The target is mitochondrial Cx9C motif-containing protein 4 from Torulaspora.

Target sequence: MSDPCKPEACAIQNCLISSDYKESKCQDLVDQLYRCCDKFYKEDGKENKSPCCPKPDLLALKMKQRGL

Starting nanobody, numbered sequentially along the chain: EVQLVESGGGQVETGGSLRLSCQASGSDDSIWLEAWFRQRPGKEREFVATIRLADGSATYGSSVKGRFTISRDNAKSTVYLQMNSLKPEDTAVYYCYALSHGGFSWGQGTQVTVSS

A model of the two together, with the target as the first chain:
Amino acid sequence: MSDPCKPEACAIQNCLISSDYKESKCQDLVDQLYRCCDKFYKEDGKENKSPCCPKPDLLALKMKQRGL
Amino acid sequence: EVQLVESGGGQVETGGSLRLSCQASGSDDSIWLEAWFRQRPGKEREFVATIRLADGSATYGSSVKGRFTISRDNAKSTVYLQMNSLKPEDTAVYYCYALSHGGFSWGQGTQVTVSS
């Protein structure tokens, strides 16, 4: 079953592989995933689970830590 | 957050074999990819092997291809690195790595020493 943030998750994996796991080069993609997940929870509400997204509480923590 | 603990390091003679283990733990994290890296004396940390959890596909660094095998036991949340035909150049601290929706995680490392 497709997940709306799966492209963002795949992009992180591909970035790590292509950059020889230089995480600093992939940070913007992590931010994009979290923004996608935030939109997902706000639009579809509280019921939803996504294997590509942290649960809402962890997402909020991660976004706060990253200034998002 | 994912926590990673490596084990299985030690000393072995040239031509020998060793199996490293990395057990993952952590609440509600889904792991997408796991990998092994190593840092040889005086060198930067370098890629050894990776496995994607979605399909089990594996990729190896050129210096270990054909000698090392990465695998995963999903029920135990454990990734393995089988190291065969070991050479003194394989002496390094080996690190486990994971990517999950909670971010990037590294283990503390385990020493492998290959004696001649």

None of these binders was made or tested; all structures and binding effects are computed predictions.

## Variant 1

The starting design, our first lead, receives D28K, Y97F and L99G. Its Asp28 touches target Lys55, Tyr97 rests on target Leu16 and Tyr21 and hydrogen-bonds to Glu23, and Leu99 covers target Ile12, Gln13 and Leu16.

The mutations are predicted to render the binder far less potent at binding. No reliable pose emerges, but stripping away a leucine side chain and a hydroxyl plausibly costs both packing and hydrogen bonding.

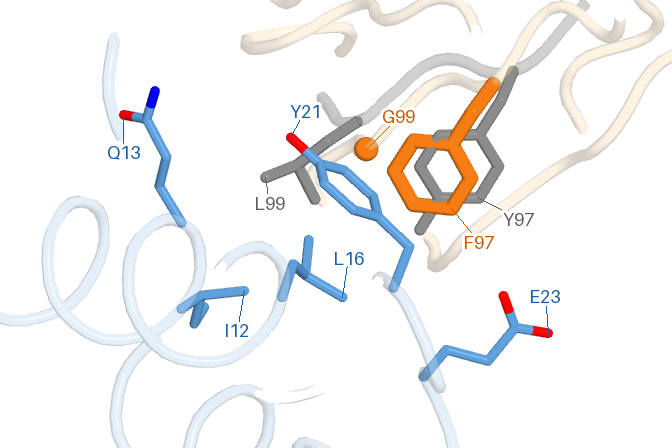
Y97F and L99G near target Ile12, Leu16, Tyr21 and Glu23, with old side chains gray, new ones orange and target residues blue. These views use one predicted model apiece and draw its polar contacts as dashes; only those that persist from model to model count as bonds in the text.

## Variant 2

W32V and F104N replace two aromatics. Trp32 contacts target Ala9, Gln13 and Cys52, while Phe104 contacts target Ile12, Leu16, Glu23 and Val30.

This variant is predicted to associate far less readily than the current lead. It cannot be placed reliably, perhaps because the smaller side chains cover too little of the target's helices.

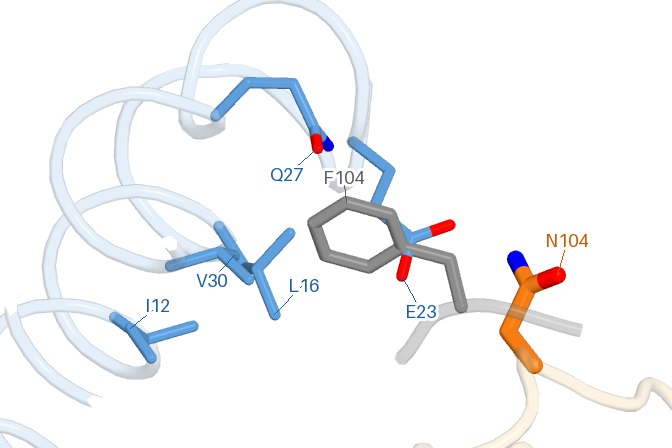
F104N beside target Ile12, Leu16, Glu23 and Val30.

## Variant 3

Next come E34M, D55S and H101P. Of the old residues, only His101 in CDR3 makes steady contact, touching target Cys53 and Pro54 and hydrogen-bonding through its backbone to Tyr34.

The mutations make predicted binding stronger, and all three enter the current lead. Pro101 keeps those contacts and adds target Cys52, while binder Asp29 and Trp32 gain hydrogen bonds to the target backbone at Lys55 and Pro51, respectively. Proline may steady CDR3, although binder Met34 and Ser55 could help indirectly.

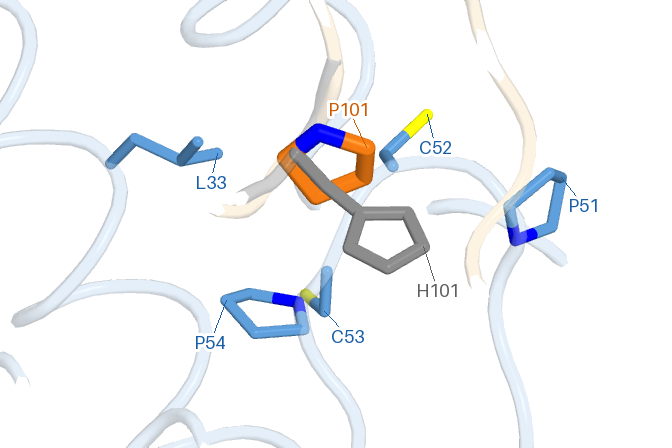
H101P beside target Pro51, Cys52, Cys53 and Pro54.

## Variant 4

D28Q, Y97H and L99Y revisit Asp28 on target Lys55, Tyr97 on target Tyr21 and Glu23, and Leu99 on target Ile12, Gln13 and Leu16.

The combination is modelled as affinity-lowering. His97 still bonds to target Glu23, but binder Trp106 no longer does, and Gln28 loses contact. Tyr99 trades target Ile12 and Gln13 for Tyr21 and Glu23, suggesting that its ring fits leucine's site poorly.

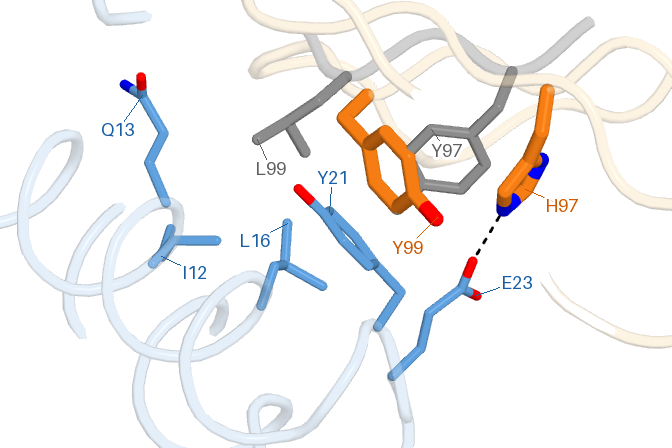
L99Y and Y97H beside target Ile12, Leu16, Tyr21 and Glu23.

## Variant 5

The mutations are D28E, D29T and G103N. Asp28 touches target Lys55, Asp29 holds target Pro54 and the Lys55 backbone, and Gly103 grazes target Tyr34.

Against the current lead, this variant ranks lower for predicted binding. Glu28 forms a salt bridge with target Lys55, but Thr29 disengages and Asn103 only brushes the target. Binder Pro101 loses its bond to target Tyr34, which may contribute.

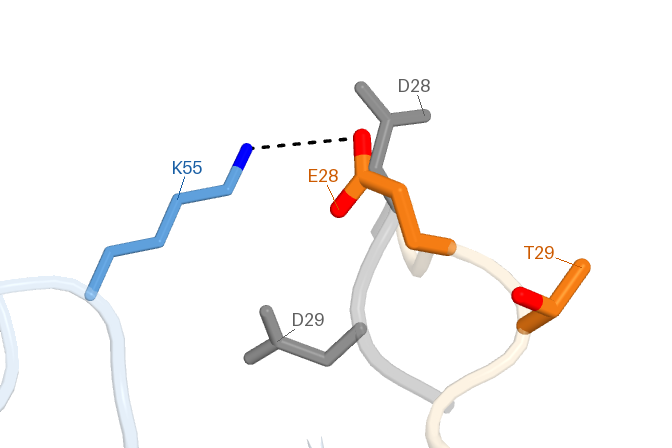
D29T and D28E near target Lys55, with the old binder laid onto the new pose.

## Variant 6

T50N, R52K and Y97I alter Thr50 and Arg52, which lightly touch target Tyr21 and Ile17 respectively, and Tyr97, which engages target Tyr21 and Glu23.

Predicted affinity goes down. Asn50 hydrogen-bonds to target Tyr21, but Lys52 and Ile97 find no steady partner. Target Glu23 loses its bonds to binder positions 97 and 106, a likely cost.

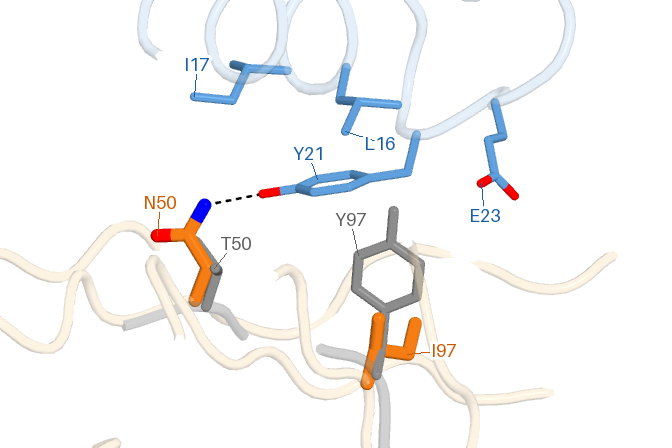
T50N and Y97I beside target Leu16, Ile17, Tyr21 and Glu23.

## Variant 7

D29E, W32V and P101W change residues along the target's Pro51–Lys55 loop. Binder Trp32 also spans target Ala9, Ile12, Gln13 and Leu33.

The result is expected to be a far less potent binder. Glu29 keeps the loop contacts, and Trp101 takes over much of the surface that Val32 vacates. Binder Leu99 loses target Ile12 and Gln13, so the relocated ring may disturb neighboring packing.

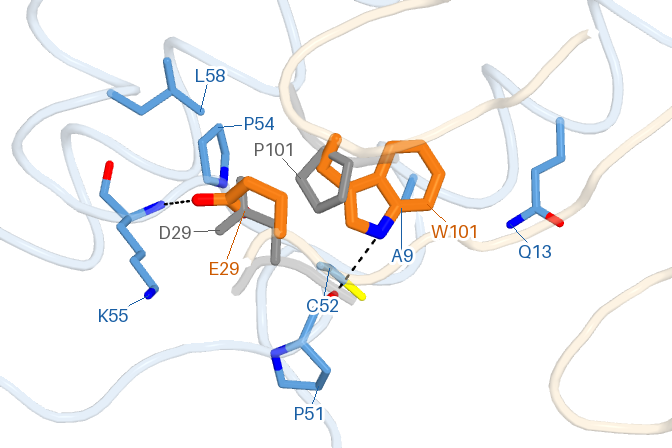
P101W and D29E beside target Ala9, Gln13, Cys52, Pro54 and Lys55.

## Variant 8

D29W and W32Q replace Asp29, on target Pro54 and Lys55, and Trp32, on the patch around target Ala9 and Cys52.

The modelled variant associates less readily than the current lead. Trp29 lies against target Pro54, Lys55 and Leu58, but Gln32 retains only target Gln13. The added packing apparently cannot replace a ring at position 32.

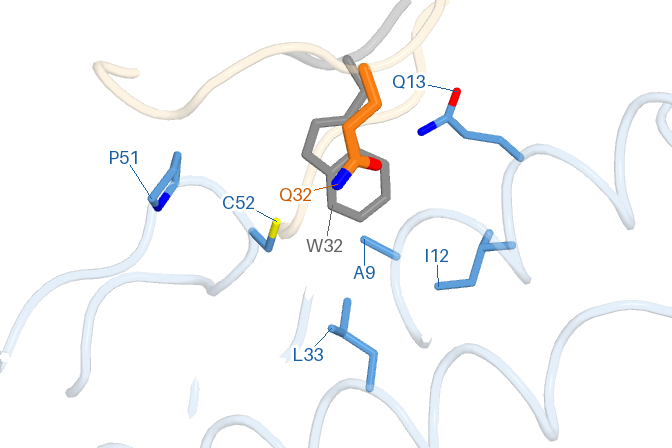
W32Q beside target Ala9, Gln13, Leu33 and Cys52.

## Variant 9

D28P, D29I and Y97F remove both aspartates facing target Lys55 and the hydroxyl that bonds to target Glu23.

They make computed binding much weaker. Pro28 and Ile29 lose contact, while Phe97 rests on target Leu16 and Tyr21 without bonding to Glu23. Losses at the two sites probably add up.

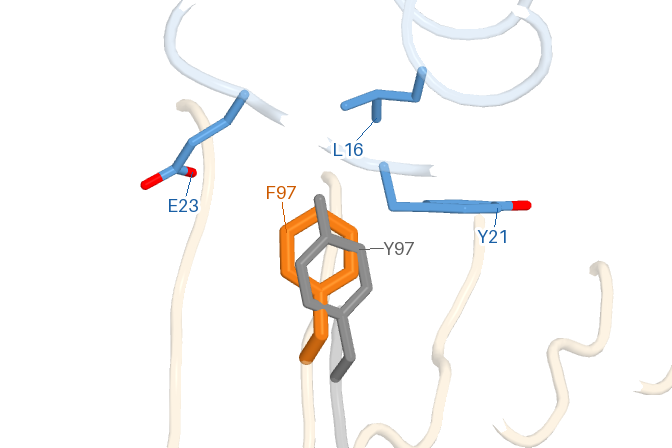
Y97F beside target Leu16, Tyr21 and Glu23.

## Variant 10

S30I, W32A and Y97V affect Ser30 on target Pro51, Trp32 on the patch around target Ala9, and Tyr97 on target Tyr21 and Glu23.

This set is predicted to be strongly affinity-lowering. There is no dependable pose to inspect, though losing both aromatic rings is a plausible cause.

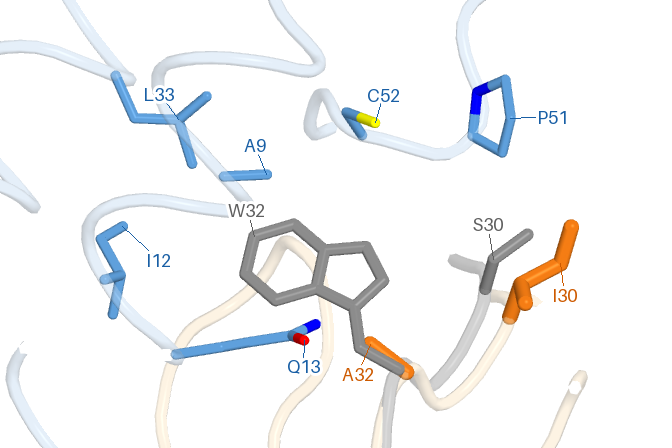
W32A and S30I beside target Ala9, Gln13, Pro51 and Cys52.

## Variant 11

D28S and L33M change Asp28, against target Lys55, and the binder's Leu33, which grazes target Gln13.

The variant ranks about level with the current lead for predicted binding and is not kept. Met33 reaches target Tyr21, while Ser28 loses contact and binder Asp29 loses its bond to target Lys55. These changes may be minor or may cancel.

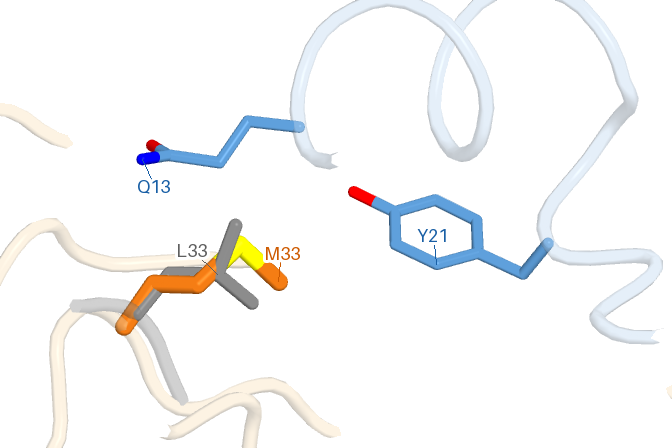
L33M beside target Gln13 and Tyr21.

## Variant 12

D29V, W32P and Y97S replace Asp29 at target Pro54 and Lys55, Trp32 around target Ala9, and Tyr97 at target Tyr21 and Glu23.

Computed affinity falls. Val29 and Ser97 disengage, and Pro32 keeps only target Gln13. New contacts elsewhere, with target Ile17, Asp20 and Tyr21, seem insufficient to replace the rings.

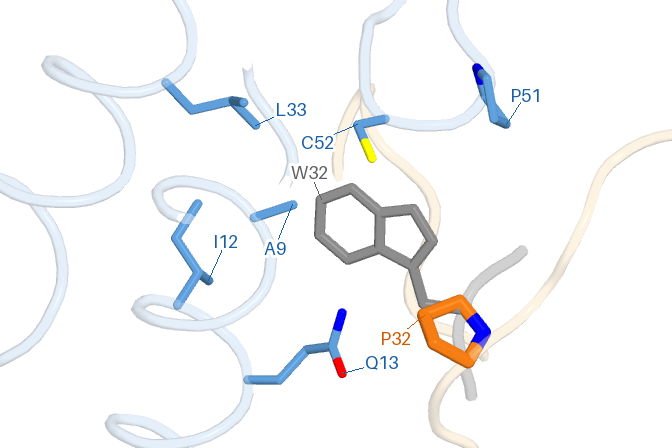
W32P beside target Ala9, Gln13, Leu33 and Cys52.

## Variant 13

S30T, W32F and P101N change Ser30 on target Pro51, Trp32 between the target's helices and loop, and Pro101 on target Tyr34 and Cys52–Pro54.

The mutations are predicted to yield a more potent binder, which becomes the current lead. Phe32 preserves packing against target Ala9, Gln13 and Cys52. Thr30 hydrogen-bonds to the target backbone at Pro51, and Asn101 does so at Pro51 and Cys53. Short polar side chains likely suit this exposed backbone, though no mutation can be credited alone.

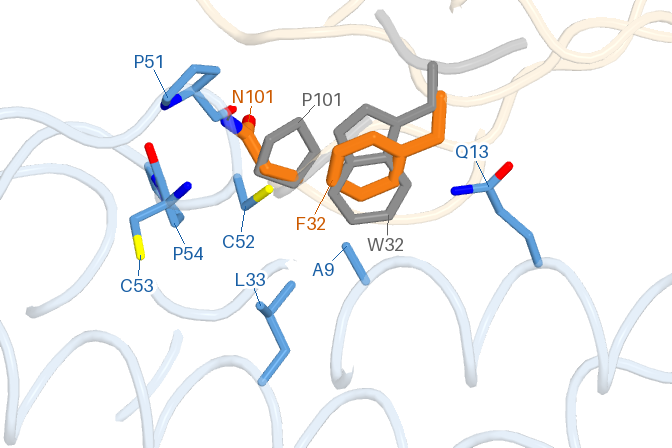
P101N and W32F beside target Ala9, Gln13, Pro51 and Cys53.

## Variant 14

T30P, Y97F and G102T each alter a hydrogen-bonding residue. Thr30 bonds to target Pro51, Tyr97 to target Glu23, and the Gly102 backbone to target Lys62.

The variant is expected to associate far less readily than the current lead. All three bonds disappear, and Thr102 takes the bond to target Tyr34 from binder Asn101. Packing largely survives, which points to the polar losses.

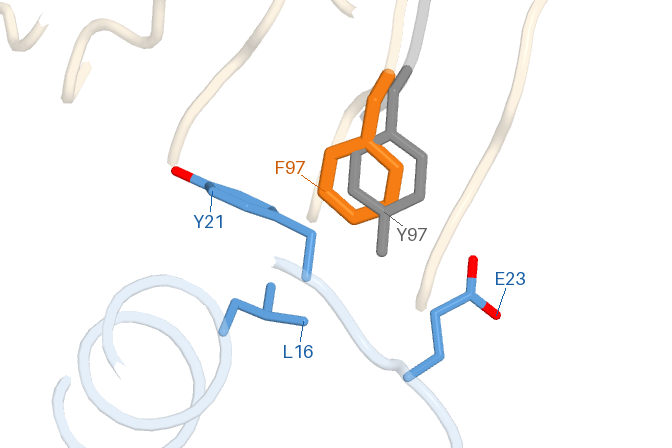
Y97F beside target Leu16, Tyr21 and Glu23.

## Variant 15

F32M and G102H replace Phe32, on target Ala9, Gln13 and Cys52, and Gly102, bonded to target Lys62.

The pair makes predicted binding much weaker. Met32 keeps the same partners, and His102 leans on target Leu58 and Lys62, but the bonds to target Lys62 and Tyr34 vanish. A side chain at 102 may distort the CDR3 backbone.

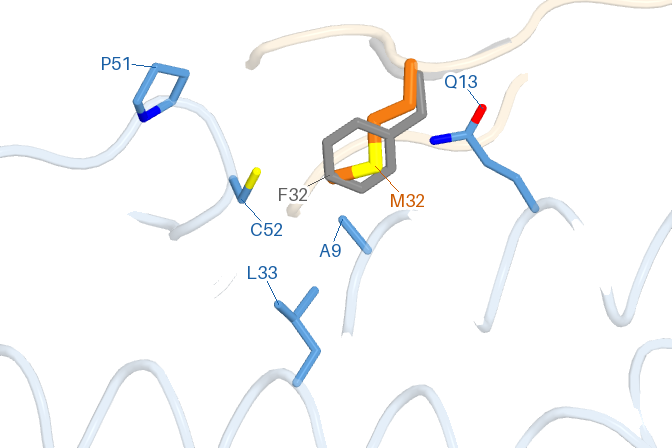
F32M beside target Ala9, Gln13 and Cys52.

## Variant 16

R52Q, G102Y and G103M change Arg52, now hydrogen-bonded to target Asn14, and the glycines facing target Lys62 and Tyr34.

The variant is modelled as sharply affinity-lowering. Its pose is uncertain, but bulky residues may not fit a turn built from glycines.

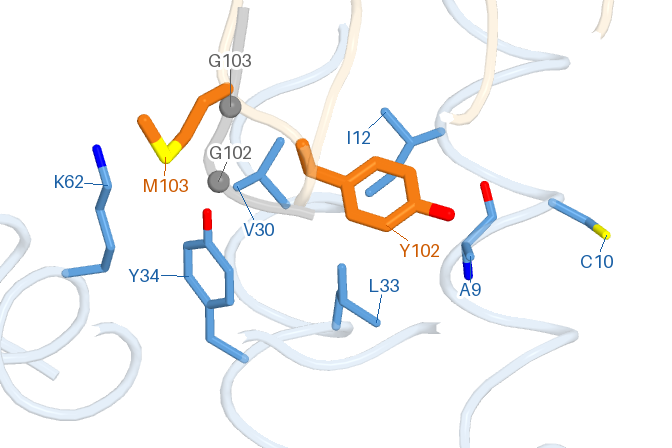
G102Y and G103M laid onto the earlier pose, near target Val30, Leu33, Tyr34 and Lys62.

## Variant 17

R52N, G103M and F104H alter Arg52 at target Asn14, Gly103 near target Tyr34, and Phe104 on target Leu16, Glu23 and Val30.

Predicted binding ranks far below the current lead's. No trustworthy pose shows why, although crowding at 103 or a more polar ring at 104 could contribute.

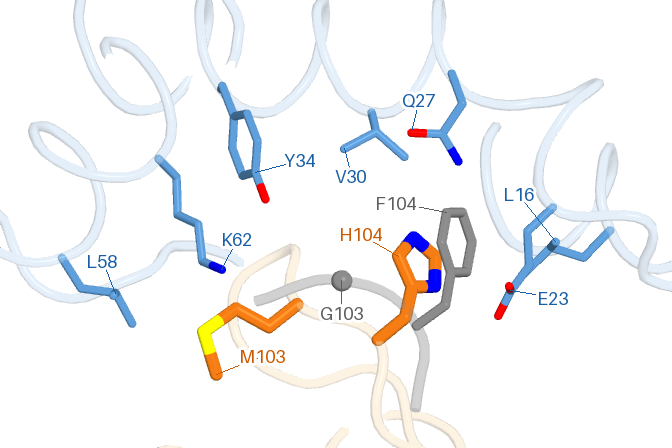
F104H and G103M beside target Leu16, Glu23, Val30 and Tyr34.

## Variant 18

D29L and A54E replace Asp29, now only skimming target Pro54, Lys55 and Leu58, and binder Ala54, which has no steady contact.

Predicted affinity goes up, and both mutations join the current lead. Leu29 meets target Leu58, Glu54 forms a salt bridge with target Lys6, and binder Phe32 gains target Leu33. Hydrophobic packing, charge pairing or both may be responsible.

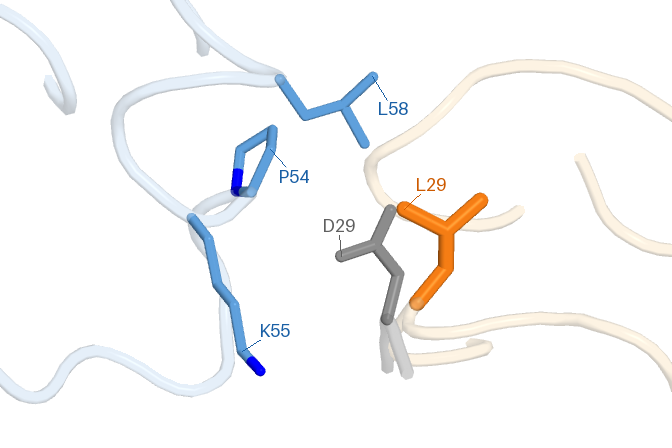
D29L beside target Pro54, Lys55 and Leu58.

## Variant 19

Y97F and F104I change two rings touching target Leu16 and Glu23. Tyr97 also covers target Tyr21, and Phe104 target Val30.

The mutations are predicted to leave the binder less potent at binding. Phe97 loses target Glu23, while Ile104 keeps only that residue. Both the missing hydroxyl and the reduced hydrophobic coverage probably matter.

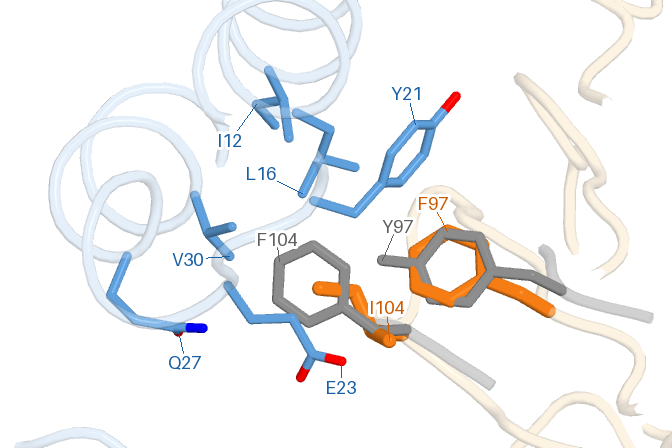
Y97F and F104I beside target Leu16, Tyr21, Glu23 and Val30.

## What the target wants

Variant 18 is the best design overall, with predicted binding far better than the start. It carries D29L, S30T, W32F, E34M, A54E, D55S and H101N.

Final sequence: EVQLVESGGGQVETGGSLRLSCQASGSDLTIFLMAWFRQRPGKEREFVATIRLESGSATYGSSVKGRFTISRDNAKSTVYLQMNSLKPEDTAVYYCYALSNGGFSWGQGTQVTVSS

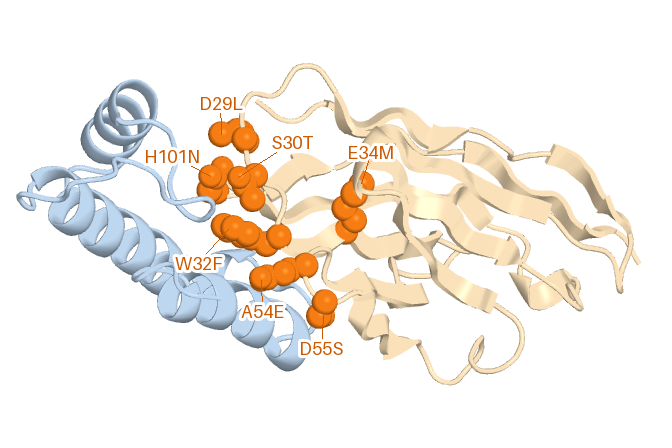
The final complex, with the target pale blue, the binder pale orange and side chains that differ from the start as orange spheres.

The predictions favor a binder that covers the target's helices with an aromatic ring at 32, leucine at 99 and phenylalanine at 104. At 97 they favor tyrosine, whose ring meets target Leu16 and Tyr21 while its hydroxyl bonds to Glu23. The framework supports this site, with Phe37 and Phe47 on target Tyr21 and Trp106 bonded to target Glu23.

Along the target's Pro51–Cys53 backbone, they favor short hydrogen-bonding side chains, as in binder Thr30 and Asn101. At the edges, they favor Leu29 against target Leu58 together with Glu54 opposite target Lys6.

They disfavor removing the aromatic rings, dropping the Tyr97 hydroxyl, or adding side chains to binder Gly102 and Gly103. Because every variant combines mutations, each of these single-position preferences remains an inference.